Biochemist: The target is a Mor transcription activator domain-containing protein from Pseudoflavonifractor sp. An85: MLNRNEVVLNRLRAIIGDELFREVCYQMPGEDIHIPVFGNGFTSIKDRNWAIRQDVWKGKSILEVSKKYELSQSQIYNIIRSRE

The starting minibinder is: MERVRELAERIFEKAFELENSGEATRSQRETTASLFEQLDSGEISFEEFEEQFVNSMIRWYLPLKANVLPEDEPILEEVEDLIAEAFKALEAE

A model of the two together, with the target as the first chain:
């Protein structure tokens, strides 16, 4: 039976392929990483903020957006007032 | 709550300086005053007030930002800073 880490590593290998997976193991030996739960799996802070602005633009309430992204309403406001 | 009320008035006083914003700002000021009245009377809870105040303020602000004239950008920035202070003060409640 595979432990949780082995299951996750097998999934990563299936997604990126053996060649890139081998490179990850070579470049990042022994590292611990957290894969964020933000949409599409490629979420950066920039991508998160873009999604927030889209949700607000489409009419979602600030409270809904605050809960979805786990940010305060003040933080949501600061994101939408800025371009980034 | 007195700080939030004071900041809201400063927001609208400054926003009236923006070109072509008077009707929207007057309407938002009336909405905000109504929310404070509903909170004071107990008609809505603090949580309901917070949600409605933040959402209505942002919905008023977004068109102002989208339509701001270049010469009014410094005024809008002051409005933005006051909104940020108001939201932070509200969170401290």
């Amino acid at each position: 039976m595979l432990n949780r880490n082995e299951v996750v590593l097998n999934r990563l290998r299936a997604i990126i392929g053996d060649e890139l997976f081998r490179e990850v193991c070579y470049q990042m030996p022994g590292e611990d990483i957290h894969i964020p739960v933000f949409g599409n799996g490629f979420t950066s802070i920039k991508d998160r903020n873009w999604a927030i602005r889209q949700d607000v633009w489409k009419g979602k309430s600030i409270l809904e957006v605050s809960k979805k992204y786990e940010l305060s309403q003040s933080q949501i406001y600061n994101i939408i007032r800025s371009r980034e | 709550m007195e700080r939030v009320r004071e900041l809201a008035e400063r927001i609208f006083e400054k926003a009236f300086e923006l070109e072509n914003s008077g009707e929207a700002t007057r309407s938002q000021r009336e909405t905000t005053a109504s929310l404070f009245e509903q909170l004071d009377s107990g008609e809505i809870s603090f949580e309901e007030f917070e949600e409605q105040f933040v959402n209505s303020m942002i919905r008023w602000y977004l068109p102002l930002k989208a339509n701001v004239l270049p010469e009014d950008e410094p005024i809008l920035e002051e409005v933005e800073d006051l909104i940020a202070e108001a939201f932070k003060a509200l969170e401290a409640e």

How does it sit?

Structural biologist: Its third helix lies against target Ile62 and its neighbors, its fourth runs past target Ser74, and both meet target Tyr77 and Arg81. All structures and outcomes here are computed predictions, plausible but unverified by measurement.

Biochemist: Take R59E/F87W. Binder Arg59 hydrogen-bonds to the target backbone at Val56 and Lys60, and Phe87 rests on target Ser74 and Tyr77. Would I regret ordering this mutant?

Structural biologist: Probably; predicted binding gets far worse, with no reliable placement on the target. Glutamate cannot donate arginine's hydrogen bonds, and tryptophan may be too bulky, but either could be responsible.

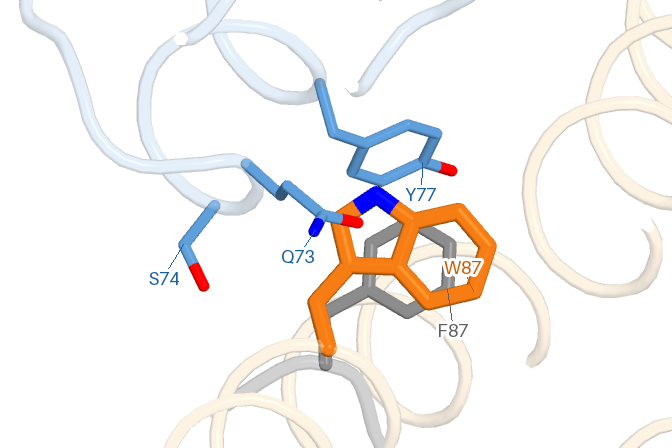
F87W beside target Ser74 and Tyr77, with the old side chain gray, the new one orange and target residues blue. The close-ups each come from a single predicted structure, whose polar contacts are dashed; some don't hold up in repeat predictions, and the text doesn't count them.

Biochemist: In V54L/E77A/E80D/E91D, binder Val54 touches target Ile62 and Gln73. Glu77 grazes target Arg81, Glu80 forms a salt bridge with it, and Glu91 hydrogen-bonds to target Ser72 and Ser74. Upgrade or downgrade?

Structural biologist: A large predicted downgrade, leaving the complex uncertain. Aspartate keeps the charge but shortens the reach, so binder positions 80 and 91 may fall short of their partners.

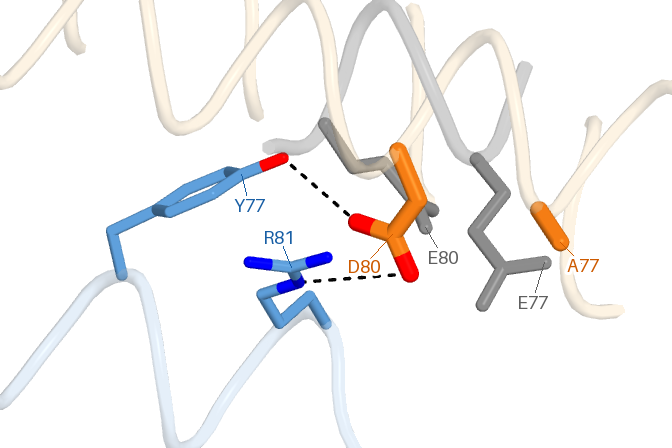
E80D and E77A near target Tyr77 and Arg81.

Biochemist: Assume E50R/V54L/I83Y/A84Q. Binder Glu50 skims target Gln73, which Val54 also contacts, while Ile83 and Ala84 lie against target Tyr77. Is binding predicted to drop?

Structural biologist: Yes, steeply, and no convincing arrangement emerges. Larger side chains at binder positions 83 and 84 plausibly crowd the target's tyrosine ring.

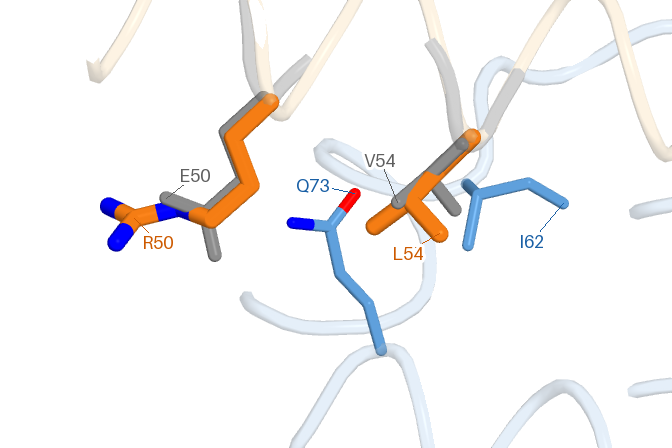
V54L and E50R near target Ile62 and Gln73, with the mutant laid onto the earlier design's pose.

Biochemist: Binder Ile58 nestles among target Ile62, Tyr77 and Ile80, while Lys88 hardly reaches target Ser74. Should I58Y/K88R bind worse than the working design?

Structural biologist: Yes, far worse by prediction, with no dependable pose. That hydrophobic patch probably suits a compact aliphatic side chain better than a large ring with a polar tip.

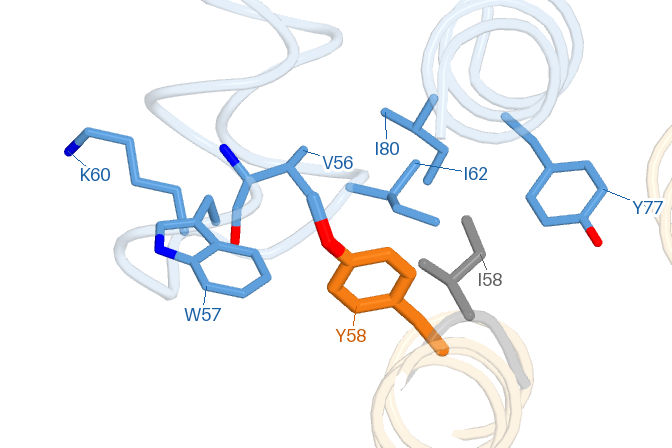
I58Y among target Ile62, Tyr77 and Ile80.

Biochemist: R59V/Y61F changes binder Arg59, on the target backbone, and Tyr61, against target Tyr77 and Arg81. Is that an order I'd regret?

Structural biologist: Probably; computed binding falls sharply, and the binder's position is unresolved. Valine lacks arginine's reach and hydrogen-bond donors, though losing the tyrosine hydroxyl could matter too.

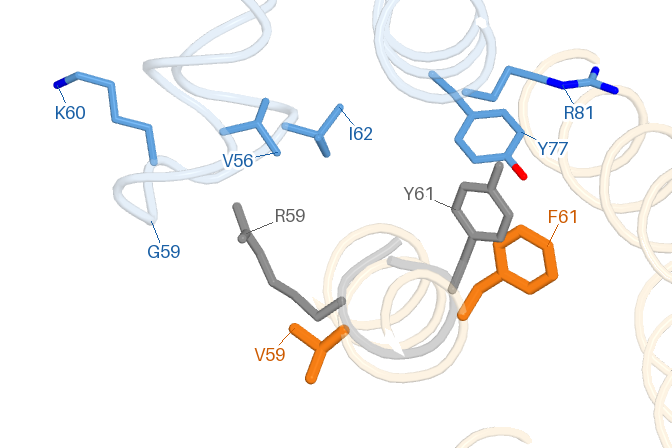
R59V and Y61F with target Val56, Lys60, Tyr77 and Arg81.

Biochemist: I83A/K88R alters binder Ile83, on target Tyr77, and Lys88, at the fringe of target Ser74. A step up or down?

Structural biologist: A predicted step down. Ala83 still meets the target tyrosine, and Arg88 remains peripheral. Alanine probably covers the ring less well, and binder Lys65 now sits near target Arg83, a like charge.

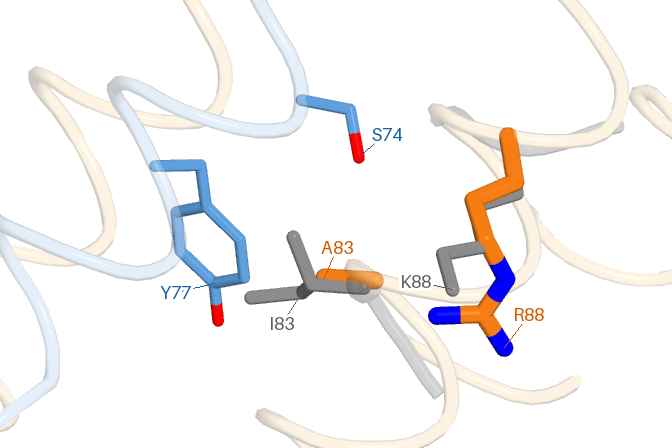
I83A and K88R beside target Ser74 and Tyr77.

Biochemist: Suppose K65R/E80L goes in. Binder Lys65 hydrogen-bonds to the backbone of target Arg81, whose charge Glu80 pairs with. Is binding expected to fall?

Structural biologist: Yes, it is expected to fall. Arg65 keeps the backbone bond, and Leu80 still touches target Arg81 but cannot pair with its charge. That loss is the likely cost, although binder Glu77 picks up a salt bridge there. Binder Arg59 also loses its packing against target Val56.

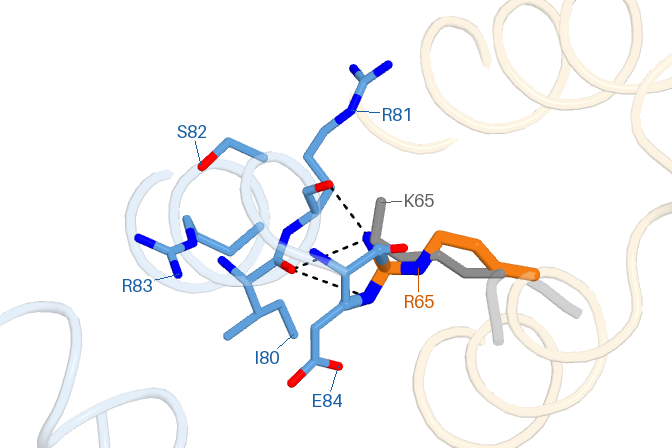
K65R near target Ile80, Arg81 and Arg83.

Biochemist: E51D/K65R combines that same Lys65 substitution with shortening binder Glu51, which leans on target Leu63. Should it bind worse than the working design?

Structural biologist: No, it is predicted to bind better, and it becomes the working design. Asp51 stays on target Leu63, while Arg65 bonds to the backbone of target Ile80. Arginine may reach that stretch more easily, but neither substitution can be credited alone.

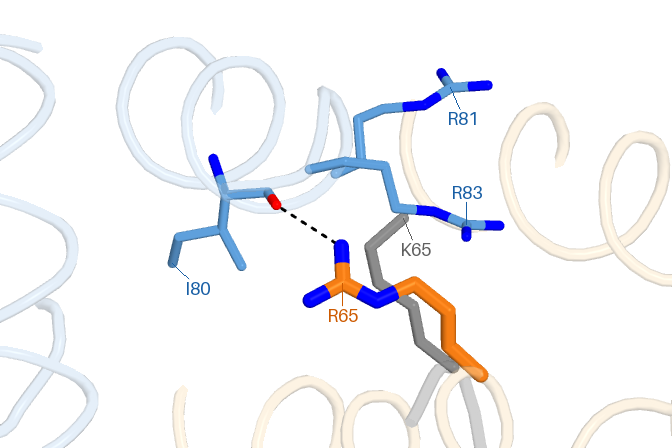
K65R with target Ile80, Arg81 and Arg83.

Biochemist: On that background, would I regret E47L/E50G/Y61M/I83V? Binder Glu47 brushes target Leu63 and Lys67, and Glu50 brushes target Gln73. Tyr61 and Ile83 both contact target Tyr77.

Structural biologist: Probably; modelled binding is much worse, without a trustworthy pose. Methionine and valine may weaken the packing around the target tyrosine, and glycine may loosen the third helix.

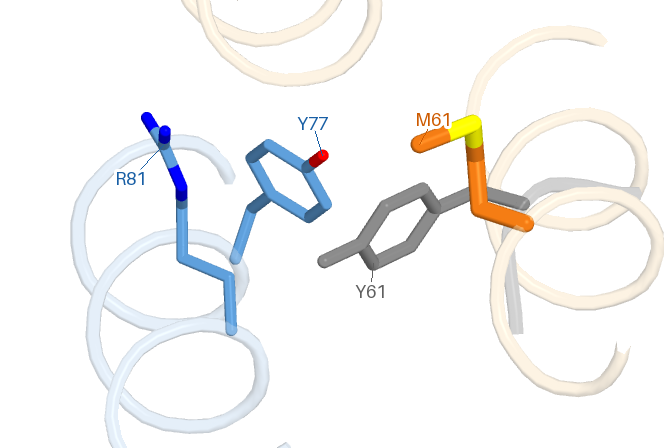
Y61M beside target Tyr77 and Arg81.

Biochemist: Consider V54F/R59A/E80Q/A84S. Binder Val54 meets target Ile62 and Gln73, Arg59 holds the target backbone, Glu80 pairs with target Arg81, and Ala84 touches target Tyr77. Upgrade or downgrade?

Structural biologist: A large downgrade in predicted binding. Ala59 has no lasting contact, Gln80 forms no salt bridge, Phe54 keeps only target Gln73, and binder Asp51 leaves target Leu63. Ser84 gains a hydrogen bond to target Asn78, apparently too little to compensate.

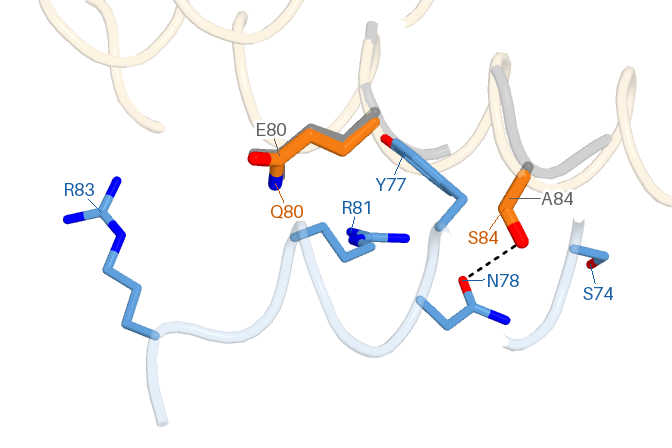
A84S and E80Q near target Tyr77, Asn78 and Arg81.

Biochemist: Assume E50Q/Y61M, with binder Glu50 just grazing target Gln73 and Tyr61 resting on target Tyr77 and Arg81. Does predicted binding drop?

Structural biologist: Yes, it is predicted to drop. Gln50 gains a hydrogen bond to target Gln73, but Met61 scarcely reaches target Tyr77. A flexible methionine seems a poor replacement for the broad aromatic face.

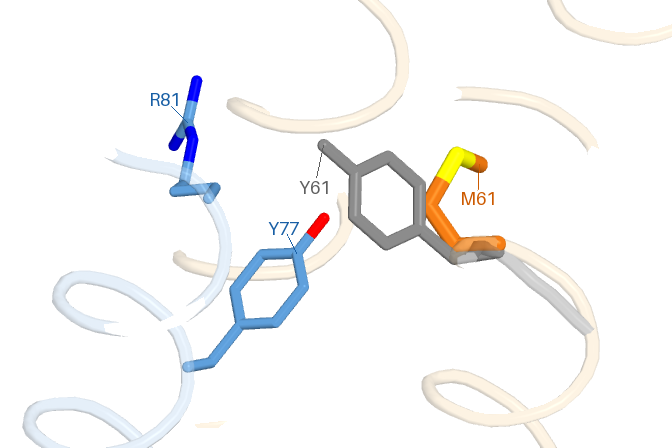
Y61M with target Tyr77 and Arg81.

Biochemist: V54F/K88E enlarges binder Val54, against target Ile62 and Gln73, and reverses the charge of Lys88, at the edge of target Ser74. Should it bind worse?

Structural biologist: No, predicted binding is about the same, so the working design stays. Phe54 keeps both partners and Glu88 remains marginal, suggesting that these positions have some latitude.

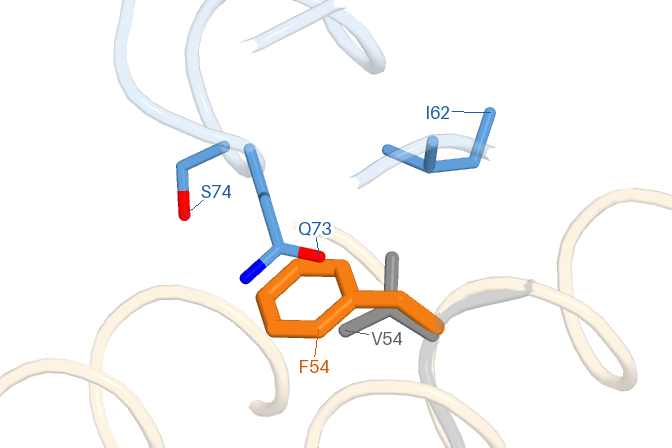
V54F beside target Ile62 and Gln73.

Biochemist: V54F/L62M/K88E/L90V repeats that pair and also changes binder Leu62, which only skims target Val56 and Ile80, and Leu90, which has no persistent contact. Would I regret it?

Structural biologist: No, predicted binding improves, and all four substitutions join the working design. Met62 settles against target Val56, Phe54 touches target Gln73, and Glu88 and Val90 remain peripheral. Binder Arg65 bonds to the backbone of target Ser82, Glu73 pairs with target Arg83, and Glu80 shifts its salt bridge from target Arg81 to Arg83. Some contact with target Ser72 and Ser74 is lost. Since V54F/K88E alone is neutral, methionine's reach is an attractive explanation, but it isn't separated from L90V or a combined effect.

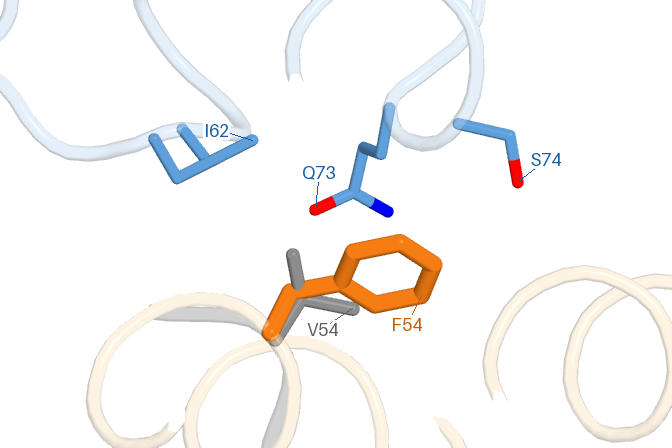
V54F with target Ile62, Gln73 and Ser74.

Biochemist: In R65G/L76F/E77G/A84V, binder Arg65 bonds to the target backbone at Arg81 and Ser82, Leu76 and Glu77 graze target Arg83, and Ala84 meets target Tyr77. Upgrade or downgrade?

Structural biologist: A severe predicted downgrade, with no clear docking. Glycine removes arginine's side-chain bonds and may destabilize both helices, while valine may crowd the target tyrosine.

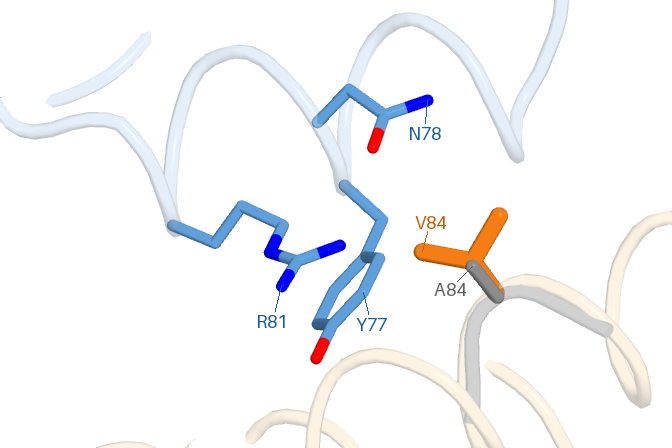
A84V near target Tyr77, Asn78 and Arg81.

Biochemist: Suppose E73K/A84P replaces binder Glu73, paired with target Arg83, and Ala84, against target Tyr77. Is binding predicted to fall?

Structural biologist: Yes, a long way, and the pose becomes doubtful. Lysine would face a like charge, and proline tends to disrupt a helix; either could suffice.

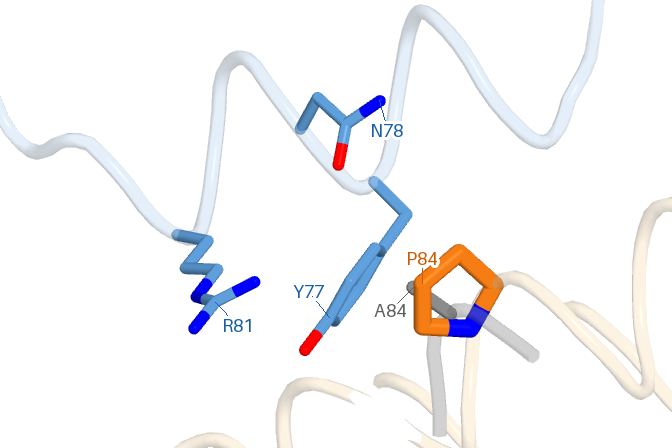
A84P beside target Tyr77, Asn78 and Arg81.

Biochemist: E73A/F87K changes that same glutamate and binder Phe87, which lies on target Tyr77. Should this bind worse than the working design?

Structural biologist: Yes, it is expected to be far worse, with no credible complex. Losing both a salt bridge and aromatic packing is a reasonable explanation, though their shares are unknown.

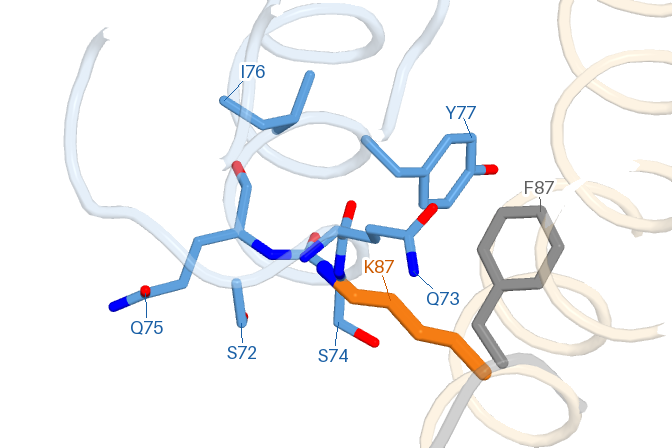
F87K near target Ser74 and Tyr77, with the mutant laid onto the earlier design's pose.

Biochemist: Binder Thr32 makes no regular target contact, while Arg59 bonds to the target backbone at Val56 and Lys60. Would I regret ordering T32V/R59Y?

Structural biologist: Not really; predicted binding is about unchanged, and the working design stays. Val32 remains uninvolved. Tyr59 preserves the backbone bonds and the packing against target Val56 and Gly59, and adds target Ile62. Reach and hydrogen-bond donation therefore seem more important here than positive charge.

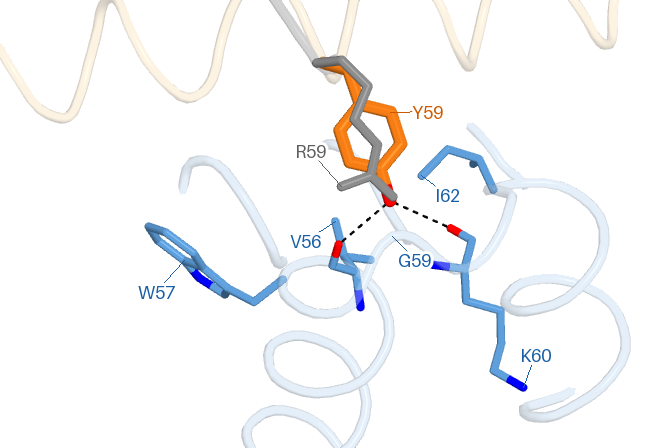
R59Y among target Val56, Gly59, Lys60 and Ile62.

Biochemist: Which design comes out best overall?

Structural biologist: The one carrying E51D/V54F/L62M/K65R/K88E/L90V, predicted to bind far better than the start, with a confidently modelled interface: MERVRELAERIFEKAFELENSGEATRSQRETTASLFEQLDSGEISFEEFEDQFFNSMIRWYMPLRANVLPEDEPILEEVEDLIAEAFEAVEAE

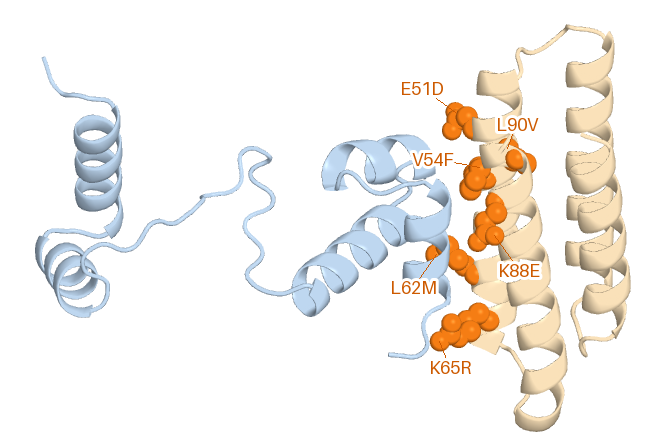
The final complex, with the target pale blue, the binder pale orange and side chains that differ from the start as orange spheres.

Biochemist: What does this target want from a binder?

Structural biologist: The predictions favor a close hydrophobic fit around target Tyr77, built from aliphatic binder Ile58 and Ile83, aromatic Tyr61 and Phe87, and small Ala84. They favor acidic binder Glu73, Glu80 and Asp81 facing target Arg81 and Arg83, and Glu91 reaching target Ser74. The target's exposed backbone suits long hydrogen-bond donors: arginine or tyrosine at binder position 59, and arginine at 65. Binder Asp51 on target Leu63 and Met62 on target Val56 accompany the gains, while position 54 accepts valine or phenylalanine.

The predictions disfavor mutants that crowd or strip the packing around the target tyrosine, shorten binder position 59, remove the acids facing the target arginines, or put glycine or proline into the contact helices. Because every mutant combines substitutions, these preferences for individual positions remain inferences.